A binder for this PqqD family chaperone, a lasso peptide biosynthesis protein from Amycolatopsis, faces a mixed chemical problem. The site combines helices, strands and loops, with greasy side chains close to charged ones and to polar backbone. Covering the greasy parts can pay, but any polar group buried along the way needs a new partner to replace the water it loses.

The target sequence is: MSFVFRKHVSLAETEFGAVLLDQRSGRYWEMNPTAALIVRALEAGETPERTAEIVAGKFAVDRDRSLADVSNIIGKIAAAGLLS

The starting binder, a nanobody, is: QVQLQESGGGLVQAGGSLRLSCAASERSSSIYRMGWFRQAPGREREFLAQIRWSGGTTYYAESVKDRTTISRDNAKNTVYLEMNNLNADDTGIYFCAADSFISFGSPEEFDYWGQGTQVTVSS

Predicted starting complex, target first:
């Protein structure tokens, strides 16, 4: 599955993370710095595996845990209906 | 999955203060926010305070903001609640709450909840 946001979903950076906004409904989801990094890497075309390597290096977390976090975040965003 | 452990409840004298703590079973990088609620007998659960883990921005319920402080210790993944000038209306069960990575609900809706700790204010 490619990681592509629906047409009316936008991503905006904040000082300490990011926000996903569904411009049709006005609903929004706030993300911490780890989630923001993950979402931006996936949006840029990185695989979940490569994203996990980036996260593991950035936050000094082991790769397997980072991959679980990436998978969890993908699942949450998909369940929220934000991916095409 | 975040597991939360409250401590610091018990019997407190009227006019006194409480200090509660809640440790999260997660890394600091996984936490989005933590907060505190309470429930008095026969009443609905009431929001007290929350803190964003990154940056430390705090929000307080208007009814308690003048005597309440929420704070955090990132190294221990622990949030604290301090409340001064207690009275009988402050008696209840105090709950810790948290969201990880992404917040999906209103500011007062949290995904993970602790078991609660009893605070009883005596005259």
């Amino acid at each position: 599955m490619s990681f592509v946001f629906r047409k009316h979903v936008s991503l905006a950076e904040t000082e300490f993370g990011a926000v996903l906004l569904d411009q049709r409904s006005g609903r929004y989801w706030e993300m911490n710095p780890t989630a923001a990094l993950i979402v931006r890497a996936l949006e840029a075309g990185e695989t979940p595996e490569r994203t996990a390597e980036i996260v593991a290096g950035k936050f000094a977390v082991d790769r397997d845990r980072s991959l679980a976090d990436v998978s969890n975040i993908i699942g949450k965003i998909a369940a929220a209906g934000l991916l095409s | 999955q975040v597991q939360l452990q409250e401590s610091g409840g018990g019997l407190v004298q009227a006019g006194g203060s409480l200090r509660l703590s809640c440790a999260a079973s997660e890394r600091s990088s996984s936490i989005y926010r933590m907060g505190w609620f309470r429930q008095a007998p026969g009443r609905e659960r009431e929001f007290l305070a929350q803190i964003r883990w990154s940056g430390g921005t705090t929000y307080y319920a208007e009814s308690v903001k003048d005597r309440t402080t929420i704070s955090r210790d990132n190294a221990k993944n622990t949030v604290y609640l301090e409340m001064n000038n207690l009275n009988a209306d402050d008696t209840g069960i105090y709950f810790c709450a948290a969201d990880s990575f992404i917040s999906f609900g209103s500011p007062e809706e949290f995904d993970y909840w602790g078991q609660g700790t009893q605070v009883t204010v005596s005259s």

Residues are numbered sequentially along each chain, not by an antibody scheme. All structures and binding changes here are computed predictions, not measurements. Each candidate is made from the best design so far and compared with it.

In the binder's CDR3 loop, Phe104 rests against the target's Trp29. Will the target be bound less tightly after changing phenylalanine 104 to leucine?

Result: No, about equally tightly, by prediction. Leucine still lies against Trp29, so this contact apparently does not need an aromatic partner. The starting design stays.

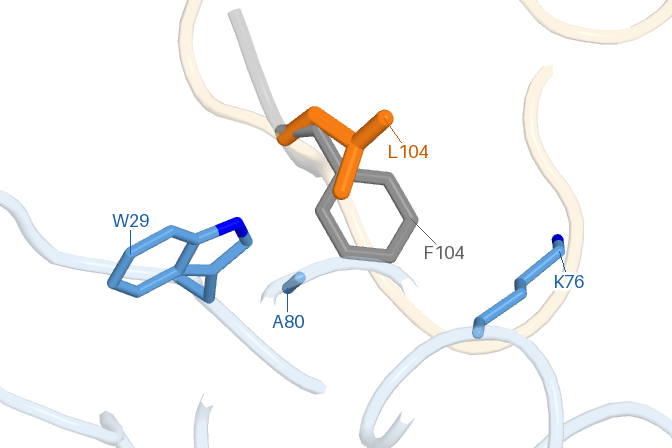
Phenylalanine 104 to leucine near the target's Trp29 and Lys76, with the old side chain gray, the new one orange and target residues blue. In every panel, a dashed line is a polar contact in that particular model; some don't hold up in repeat predictions, and the text doesn't count them.

The binder's Phe101, also in CDR3, nestles among the target's helical Thr34, Ala35, Asp69 and Ile73, while its backbone hydrogen-bonds to that of Asn32. Is binding preserved with phenylalanine 101 to tyrosine?

Result: No, predicted binding is greatly reduced, and no reliable pose emerges. The added hydroxyl may be buried without a suitable partner. Phenylalanine stays.

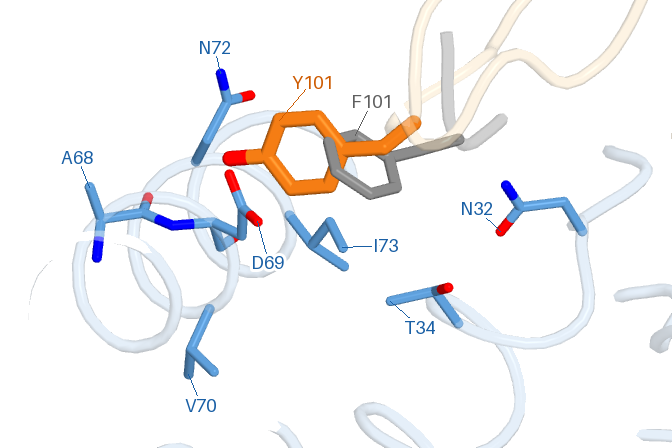
Phenylalanine 101 to tyrosine, laid onto the earlier pose, by the target's Thr34, Asp69 and Ile73.

The next candidate combines serine 54 to alanine and serine 103 to alanine. Ser54, in CDR2, touches the target's Phe16 and Pro33, and Ser103 pairs backbone to backbone with its strand residue Glu30. Is this a stronger binder, a weaker one, or no change?

Result: A stronger binder, as modelled, and both replacements are carried forward. The alanines keep the same contacts. Shedding hydroxyls may make burial cheaper, especially beside nonpolar Phe16 and Pro33, but neither replacement can be credited alone.

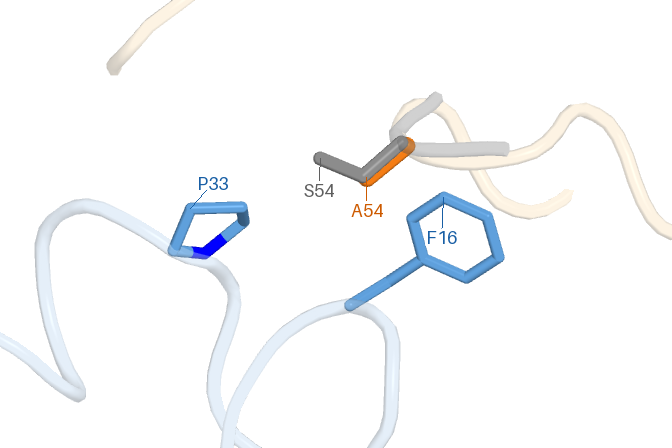
Serine 54 to alanine beside the target's Phe16 and Pro33.

Arg52 in CDR2 forms a salt bridge with the target's Glu30. Is it true that arginine 52 to histidine would leave binding unaffected?

Result: No, binding is expected to drop. The salt bridge disappears, and the binder's His52 and Thr57 meet the target's Phe16 while Ala54 loses it. Shorter and mostly uncharged, histidine is probably a poor partner for the glutamate. Arginine is kept.

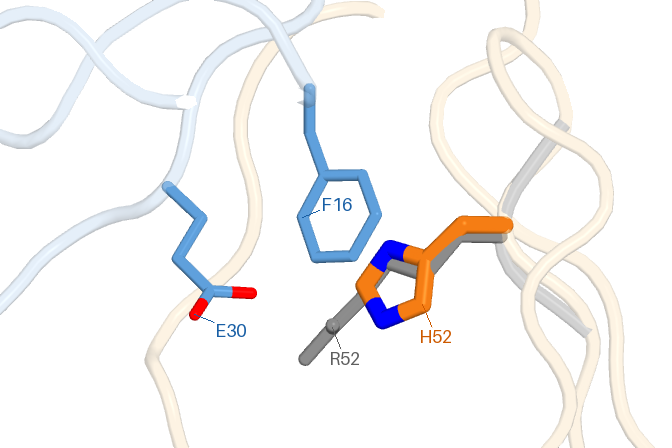
Arginine 52 to histidine with the target's Phe16 and Glu30.

Ile31 in CDR1 hydrogen-bonds through its backbone to the target's Asn32. Could isoleucine 31 to aspartate boost affinity?

Result: No, predicted affinity falls steeply, with no dependable pose, so isoleucine remains. A backbone contact alone does not explain this. The nonpolar side chain may help hold CDR1 in shape.

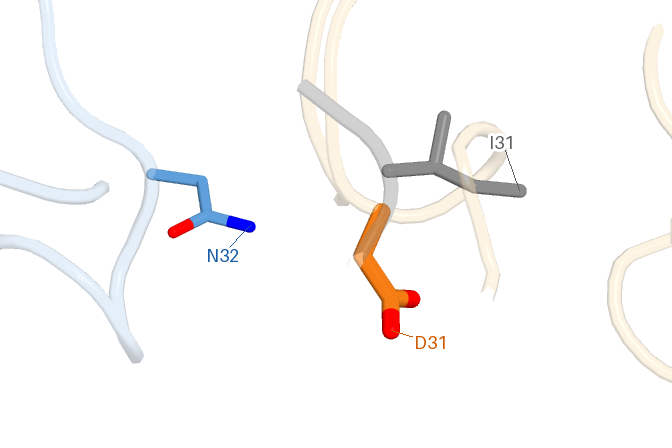
Isoleucine 31 to aspartate, laid onto the earlier pose, near the target's Asn32.

Return to Phe101, in its pocket between the target's helices. Will the target be held less tightly after phenylalanine 101 to tryptophan?

Result: Yes, less tightly in the model, and the replacement is dropped. Tryptophan keeps the pocket contacts and adds a hydrogen bond to the target's Asn72. However, the binder's Arg27 loses touch with Val61 and its Ser29 with Phe59, suggesting that the larger ring nudges CDR1 aside.

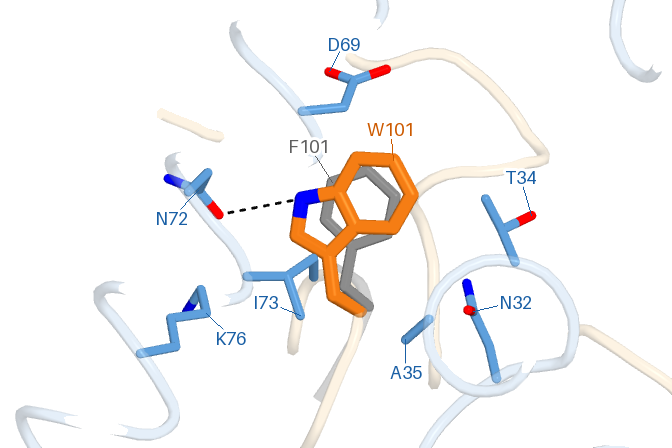
Phenylalanine 101 to tryptophan among the target's Thr34, Asp69, Asn72 and Ile73.

In CDR3, Ala103 pairs with the backbone of the target's Glu30, and Gly105 just grazes Trp29. Is binding preserved with alanine 103 to leucine plus glycine 105 to serine?

Result: No, computed binding is much reduced, and neither is kept. Leucine retains the pairing and presses against Glu30, serine finds no lasting contact, and a salt bridge from the binder's Asp111 to the target's Lys76 is lost. Bulk beside Glu30 or the loss of glycine's flexibility could be responsible.

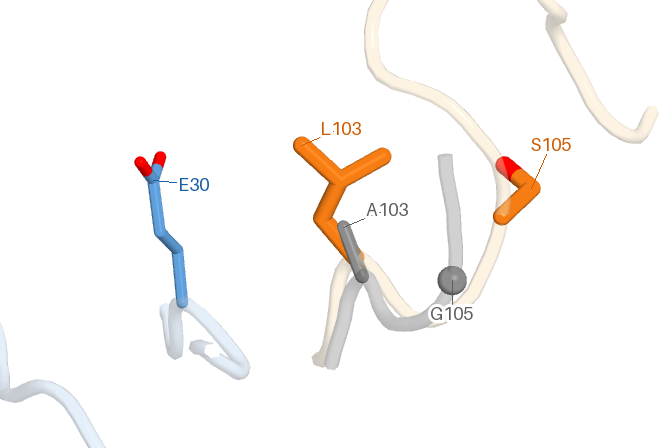
Alanine 103 to leucine and glycine 105 to serine, with the target's Glu30.

In the best design so far, Phe104 touches the target's Trp29 and Lys76. Where does phenylalanine 104 to arginine belong: stronger, weaker or unchanged?

Result: Stronger, by prediction, and arginine is carried forward. It keeps the Trp29 contact but not the one with Lys76, and the Asp111 salt bridge goes too. Since leucine changed little, the gain may come from a positive group lying against tryptophan's electron-rich ring, though the contacts do not establish this.

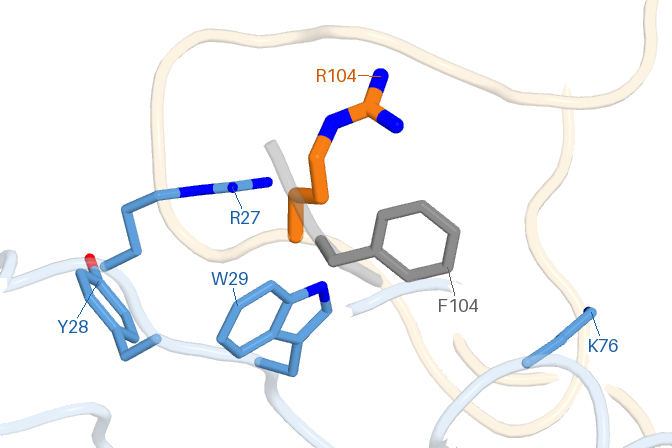
Phenylalanine 104 to arginine near the target's Arg27, Tyr28, Trp29 and Lys76.

Gly55 in CDR2 only brushes the target's Phe16, while Phe101 fills the helical pocket. Would glycine 55 to tyrosine together with phenylalanine 101 to leucine leave binding unaffected?

Result: No, modelled binding drops sharply, and both are discarded. Tyrosine reaches Phe16, which the binder's Ala54 loses, and leucine touches Asn72 but no longer Ala35. Other contacts shuffle, with Ile102 trading the target's Ile77 for Lys76. Leucine may fill the pocket poorly, but tyrosine could share the blame.

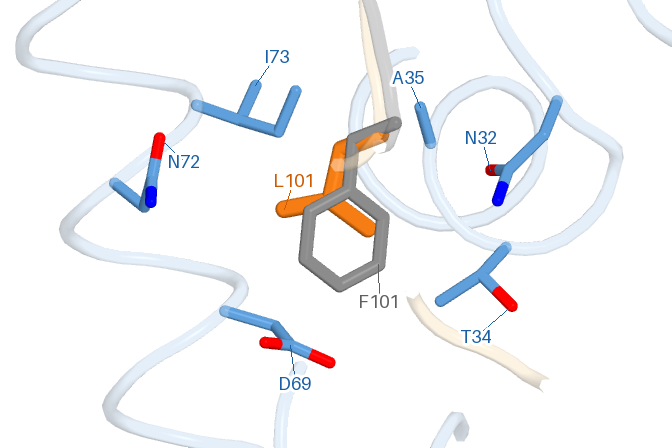
Phenylalanine 101 to leucine among the target's Thr34, Ala35, Asp69 and Ile73.

The binder's Tyr32, in CDR1, lies along the target's Glu30, Met31 and Asn32 and hydrogen-bonds to Glu30. Could tyrosine 32 to lysine raise affinity?

Result: No, affinity is predicted to be far lower, and the model settles on no credible pose. Despite the nearby glutamate, a long, charged side chain may be costly to bury here. Lysine is not adopted.

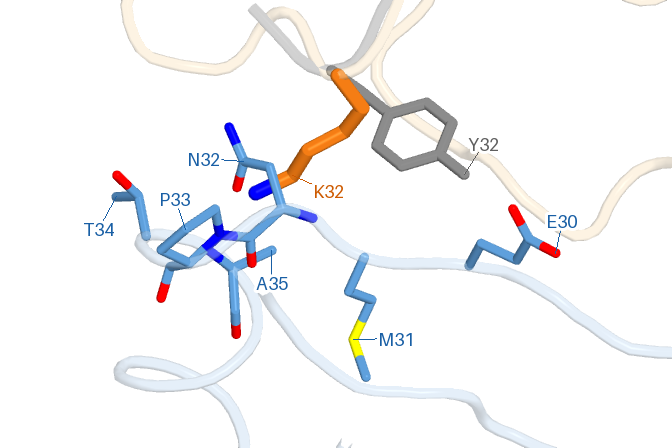
Tyrosine 32 to lysine, laid onto the earlier pose, by the target's Glu30, Met31 and Asn32.

The binder's Ala54 sits against the target's Phe16 and Pro33. Will alanine 54 to leucine loosen binding?

Result: No, computed binding is about equally tight, so alanine stays. Leucine touches the same two residues, while the binder's Phe101 slips from Ala35. There seems to be room for more hydrocarbon here but little reward.

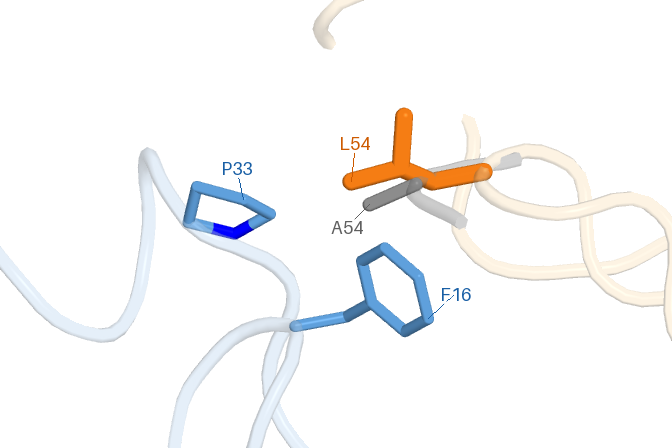
Alanine 54 to leucine beside the target's Phe16 and Pro33.

Ser29 in CDR1 makes backbone hydrogen bonds to the target's Asn32 and Thr34 and touches Phe59. Is binding preserved with serine 29 to leucine?

Result: No, predicted binding is greatly reduced, and serine is kept. The pose shifts, leaving leucine without a stable contact, and the binder's Trp53 moves onto the target's Glu30 and Met31 in place of Tyr32. Leucine is probably too large for such a close backbone approach.

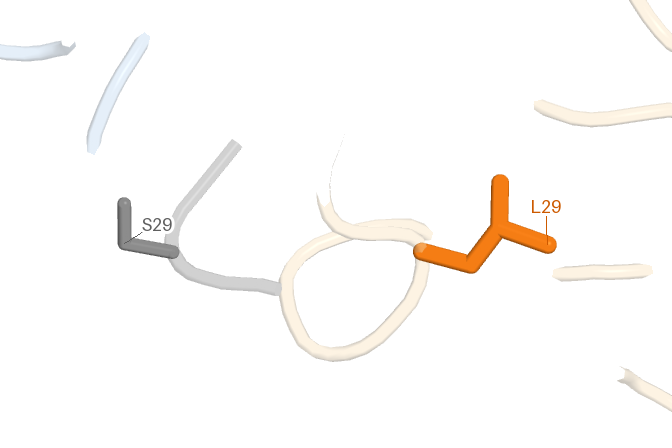
Serine 29 to leucine, with the old binder laid onto the new pose and no target residue close enough to draw.

Consider again the binder's Tyr32, spread across the target's Glu30, Met31 and Asn32. Does tyrosine 32 to threonine give a stronger binder, a weaker one, or no change?

Result: A stronger binder is predicted, and threonine is carried forward. It touches only Asn32, but the binder's Ser30 gains a backbone hydrogen bond to that residue and the salt bridge from Asp111 to Lys76 returns. A small, neutral side chain may let CDR1 settle closer, which lysine would not allow.

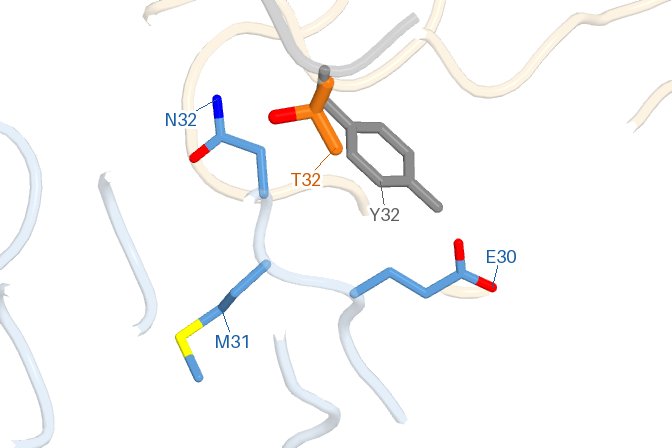
Tyrosine 32 to threonine alongside the target's Glu30, Met31 and Asn32.

The binder's Gly55 skims the target's Phe16, and Ser100 in CDR3 hydrogen-bonds to Lys76 through both backbone and side chain. Is it true that glycine 55 to alanine with serine 100 to alanine leaves binding unaffected?

Result: Yes, essentially unaffected in the model, and neither is adopted. Ala55 meets Phe16, Ala100 keeps only the backbone bond, and the binder's Ile102 loses the target's Met31. The serine hydroxyl looks dispensable, unless a gain at 55 masks its loss.

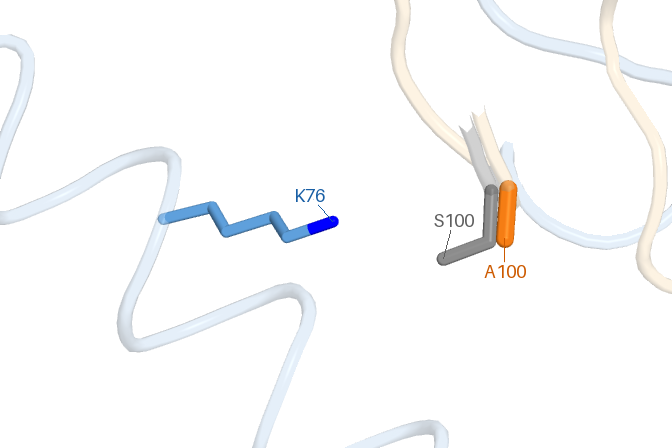
Serine 100 to alanine next to the target's Lys76.

The ring of Phe101 lies against the target's Thr34, Ala35, Asp69 and Ile73. Could phenylalanine 101 to serine improve affinity?

Result: No, expected affinity falls a long way, with no trustworthy pose. Serine presumably leaves the pocket largely empty. Phenylalanine stays.

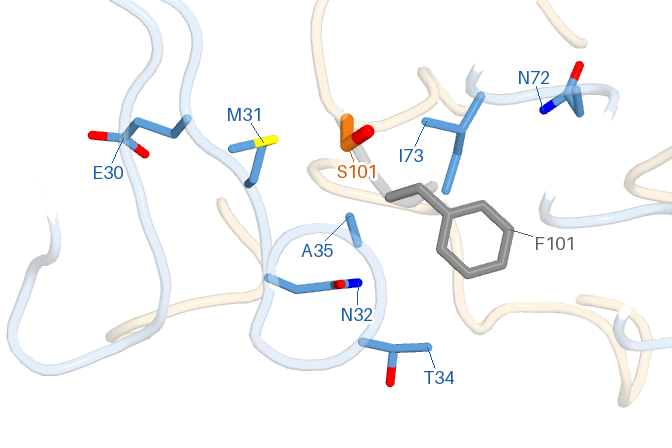
Phenylalanine 101 to serine near the target's Asn32, Thr34, Ala35 and Ile73.

From the same pocket, Phe101 also pairs with the backbone of the target's Asn32. Will binding be less tight after phenylalanine 101 to aspartate?

Result: Yes, far less tight by prediction, so aspartate is rejected. The pairing survives and the binder's Thr32 gains a hydrogen bond to the target's Asn32, but only Ile73 remains of the pocket packing. The new negative charge sits near the target's Asp69, likely adding repulsion.

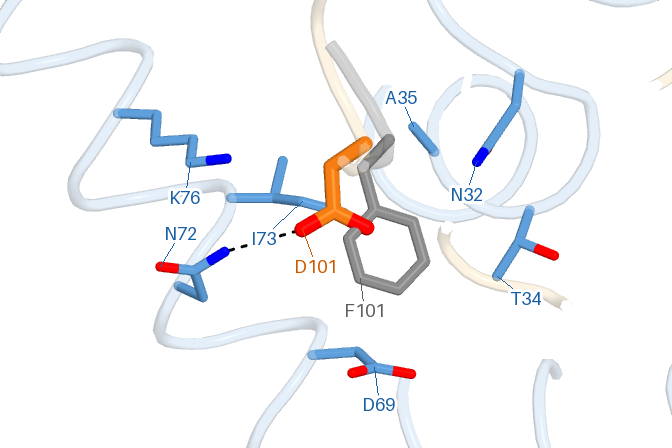
Phenylalanine 101 to aspartate among the target's Asn32, Asp69 and Ile73.

The binder's Ala103 meets the target's Glu30 through backbone alone. Is binding preserved with alanine 103 to tyrosine?

Result: No, modelled binding is reduced, and alanine remains. Tyrosine keeps the pairing and both contacts and hydrogen-bonds to Glu30, while the binder's Ile102 and Arg104 pick up the target's Lys76 and Arg27, respectively. These gains do not explain the decline, though it fits the earlier hint that bulk is unwelcome here.

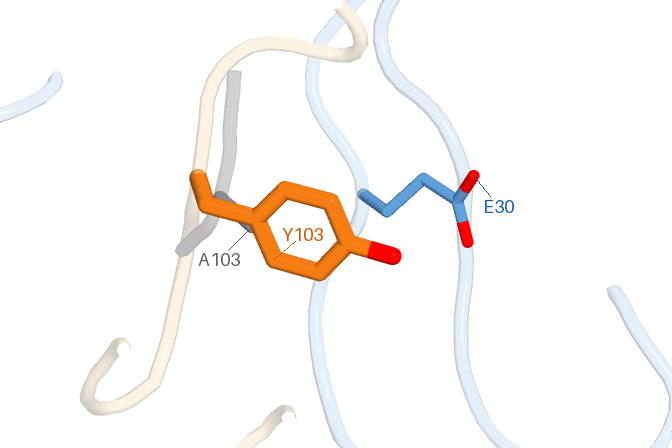
Alanine 103 to tyrosine beside the target's Glu30.

The binder's Arg27, in CDR1, lies against the target's Val61 and like-charged Arg65 and forms a salt bridge with Asp69. Its Ile102, in CDR3, covers the target's Trp29, Met31 and Ile77. Is arginine 27 to lysine plus isoleucine 102 to glutamine stronger, weaker or unchanged?

Result: Much weaker, as computed, with no convincing pose, and both are dropped. Lysine conserves the charge, so a polar glutamine on a greasy patch is the likelier cause, but the two are not tested apart.

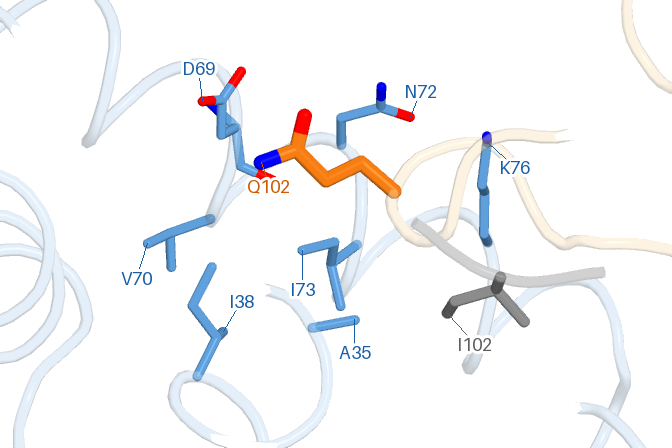
Isoleucine 102 to glutamine, laid onto the earlier pose, near the target's Ala35, Ile73 and Lys76.

Phe101 spans the gap from the target's Thr34 and Ala35 to Asp69 and Ile73. Would phenylalanine 101 to asparagine leave binding unaffected?

Result: No, predicted binding drops heavily, and phenylalanine stays. Asparagine keeps the backbone pairing and adds a bond to the target's Asn32, but abandons the pocket. The binder's Ser29 and Ile31 each lose a backbone hydrogen bond, and Ala54 leaves Pro33. Removing the charge apparently cannot make up for the missing ring.

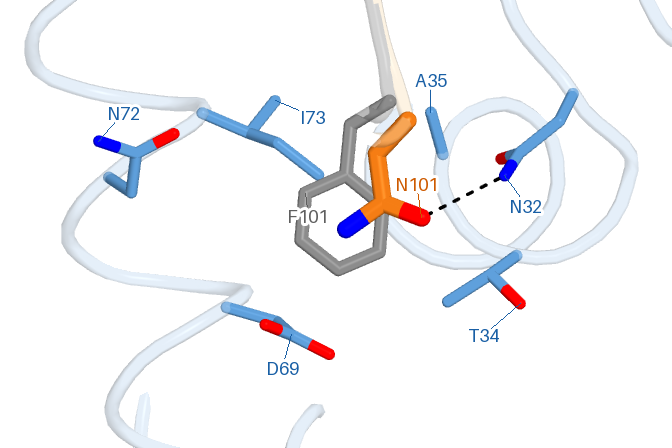
Phenylalanine 101 to asparagine among the target's Asn32, Thr34, Asp69 and Ile73.

The best design overall carries tyrosine 32 to threonine, serine 54 to alanine, serine 103 to alanine and phenylalanine 104 to arginine. It is predicted to bind far better than the start, with a confidently modelled interface.

Its sequence is: QVQLQESGGGLVQAGGSLRLSCAASERSSSITRMGWFRQAPGREREFLAQIRWAGGTTYYAESVKDRTTISRDNAKNTVYLEMNNLNADDTGIYFCAADSFIARGSPEEFDYWGQGTQVTVSS

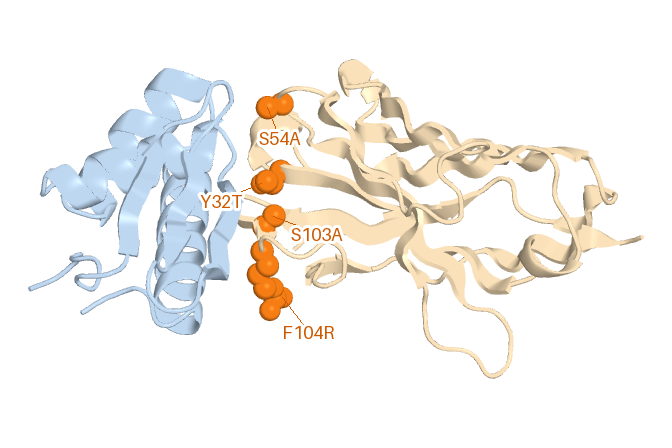
The whole final complex, with the target pale blue, the binder pale orange and the side chains that differ from the start as orange spheres.

For this target, the predictions favor a binder anchored by Phe101 in the pocket of Thr34, Ala35, Asp69 and Ile73, with nonpolar Ile102 covering Trp29, Met31 and Ile77. Around this core, binder residues 101, 103 and 105 pair with the backbone of the target's Asn32, Glu30 and Tyr28, while the CDR1 backbone grips Asn32 and Thr34.

Small side chains are favored at binder positions 29, 32 and 103, and isoleucine over aspartate at 31, while 54 accepts alanine or leucine. Arginine suits 52, opposite the target's Glu30, and 104, against Trp29. The binder's Arg27 and Asp111 add salt bridges to Asp69 and Lys76. The predictions argue against larger rings or polar groups at 101, charge at 31 or 32, and bulk at 29 or 103, even when a replacement offers an extra hydrogen bond.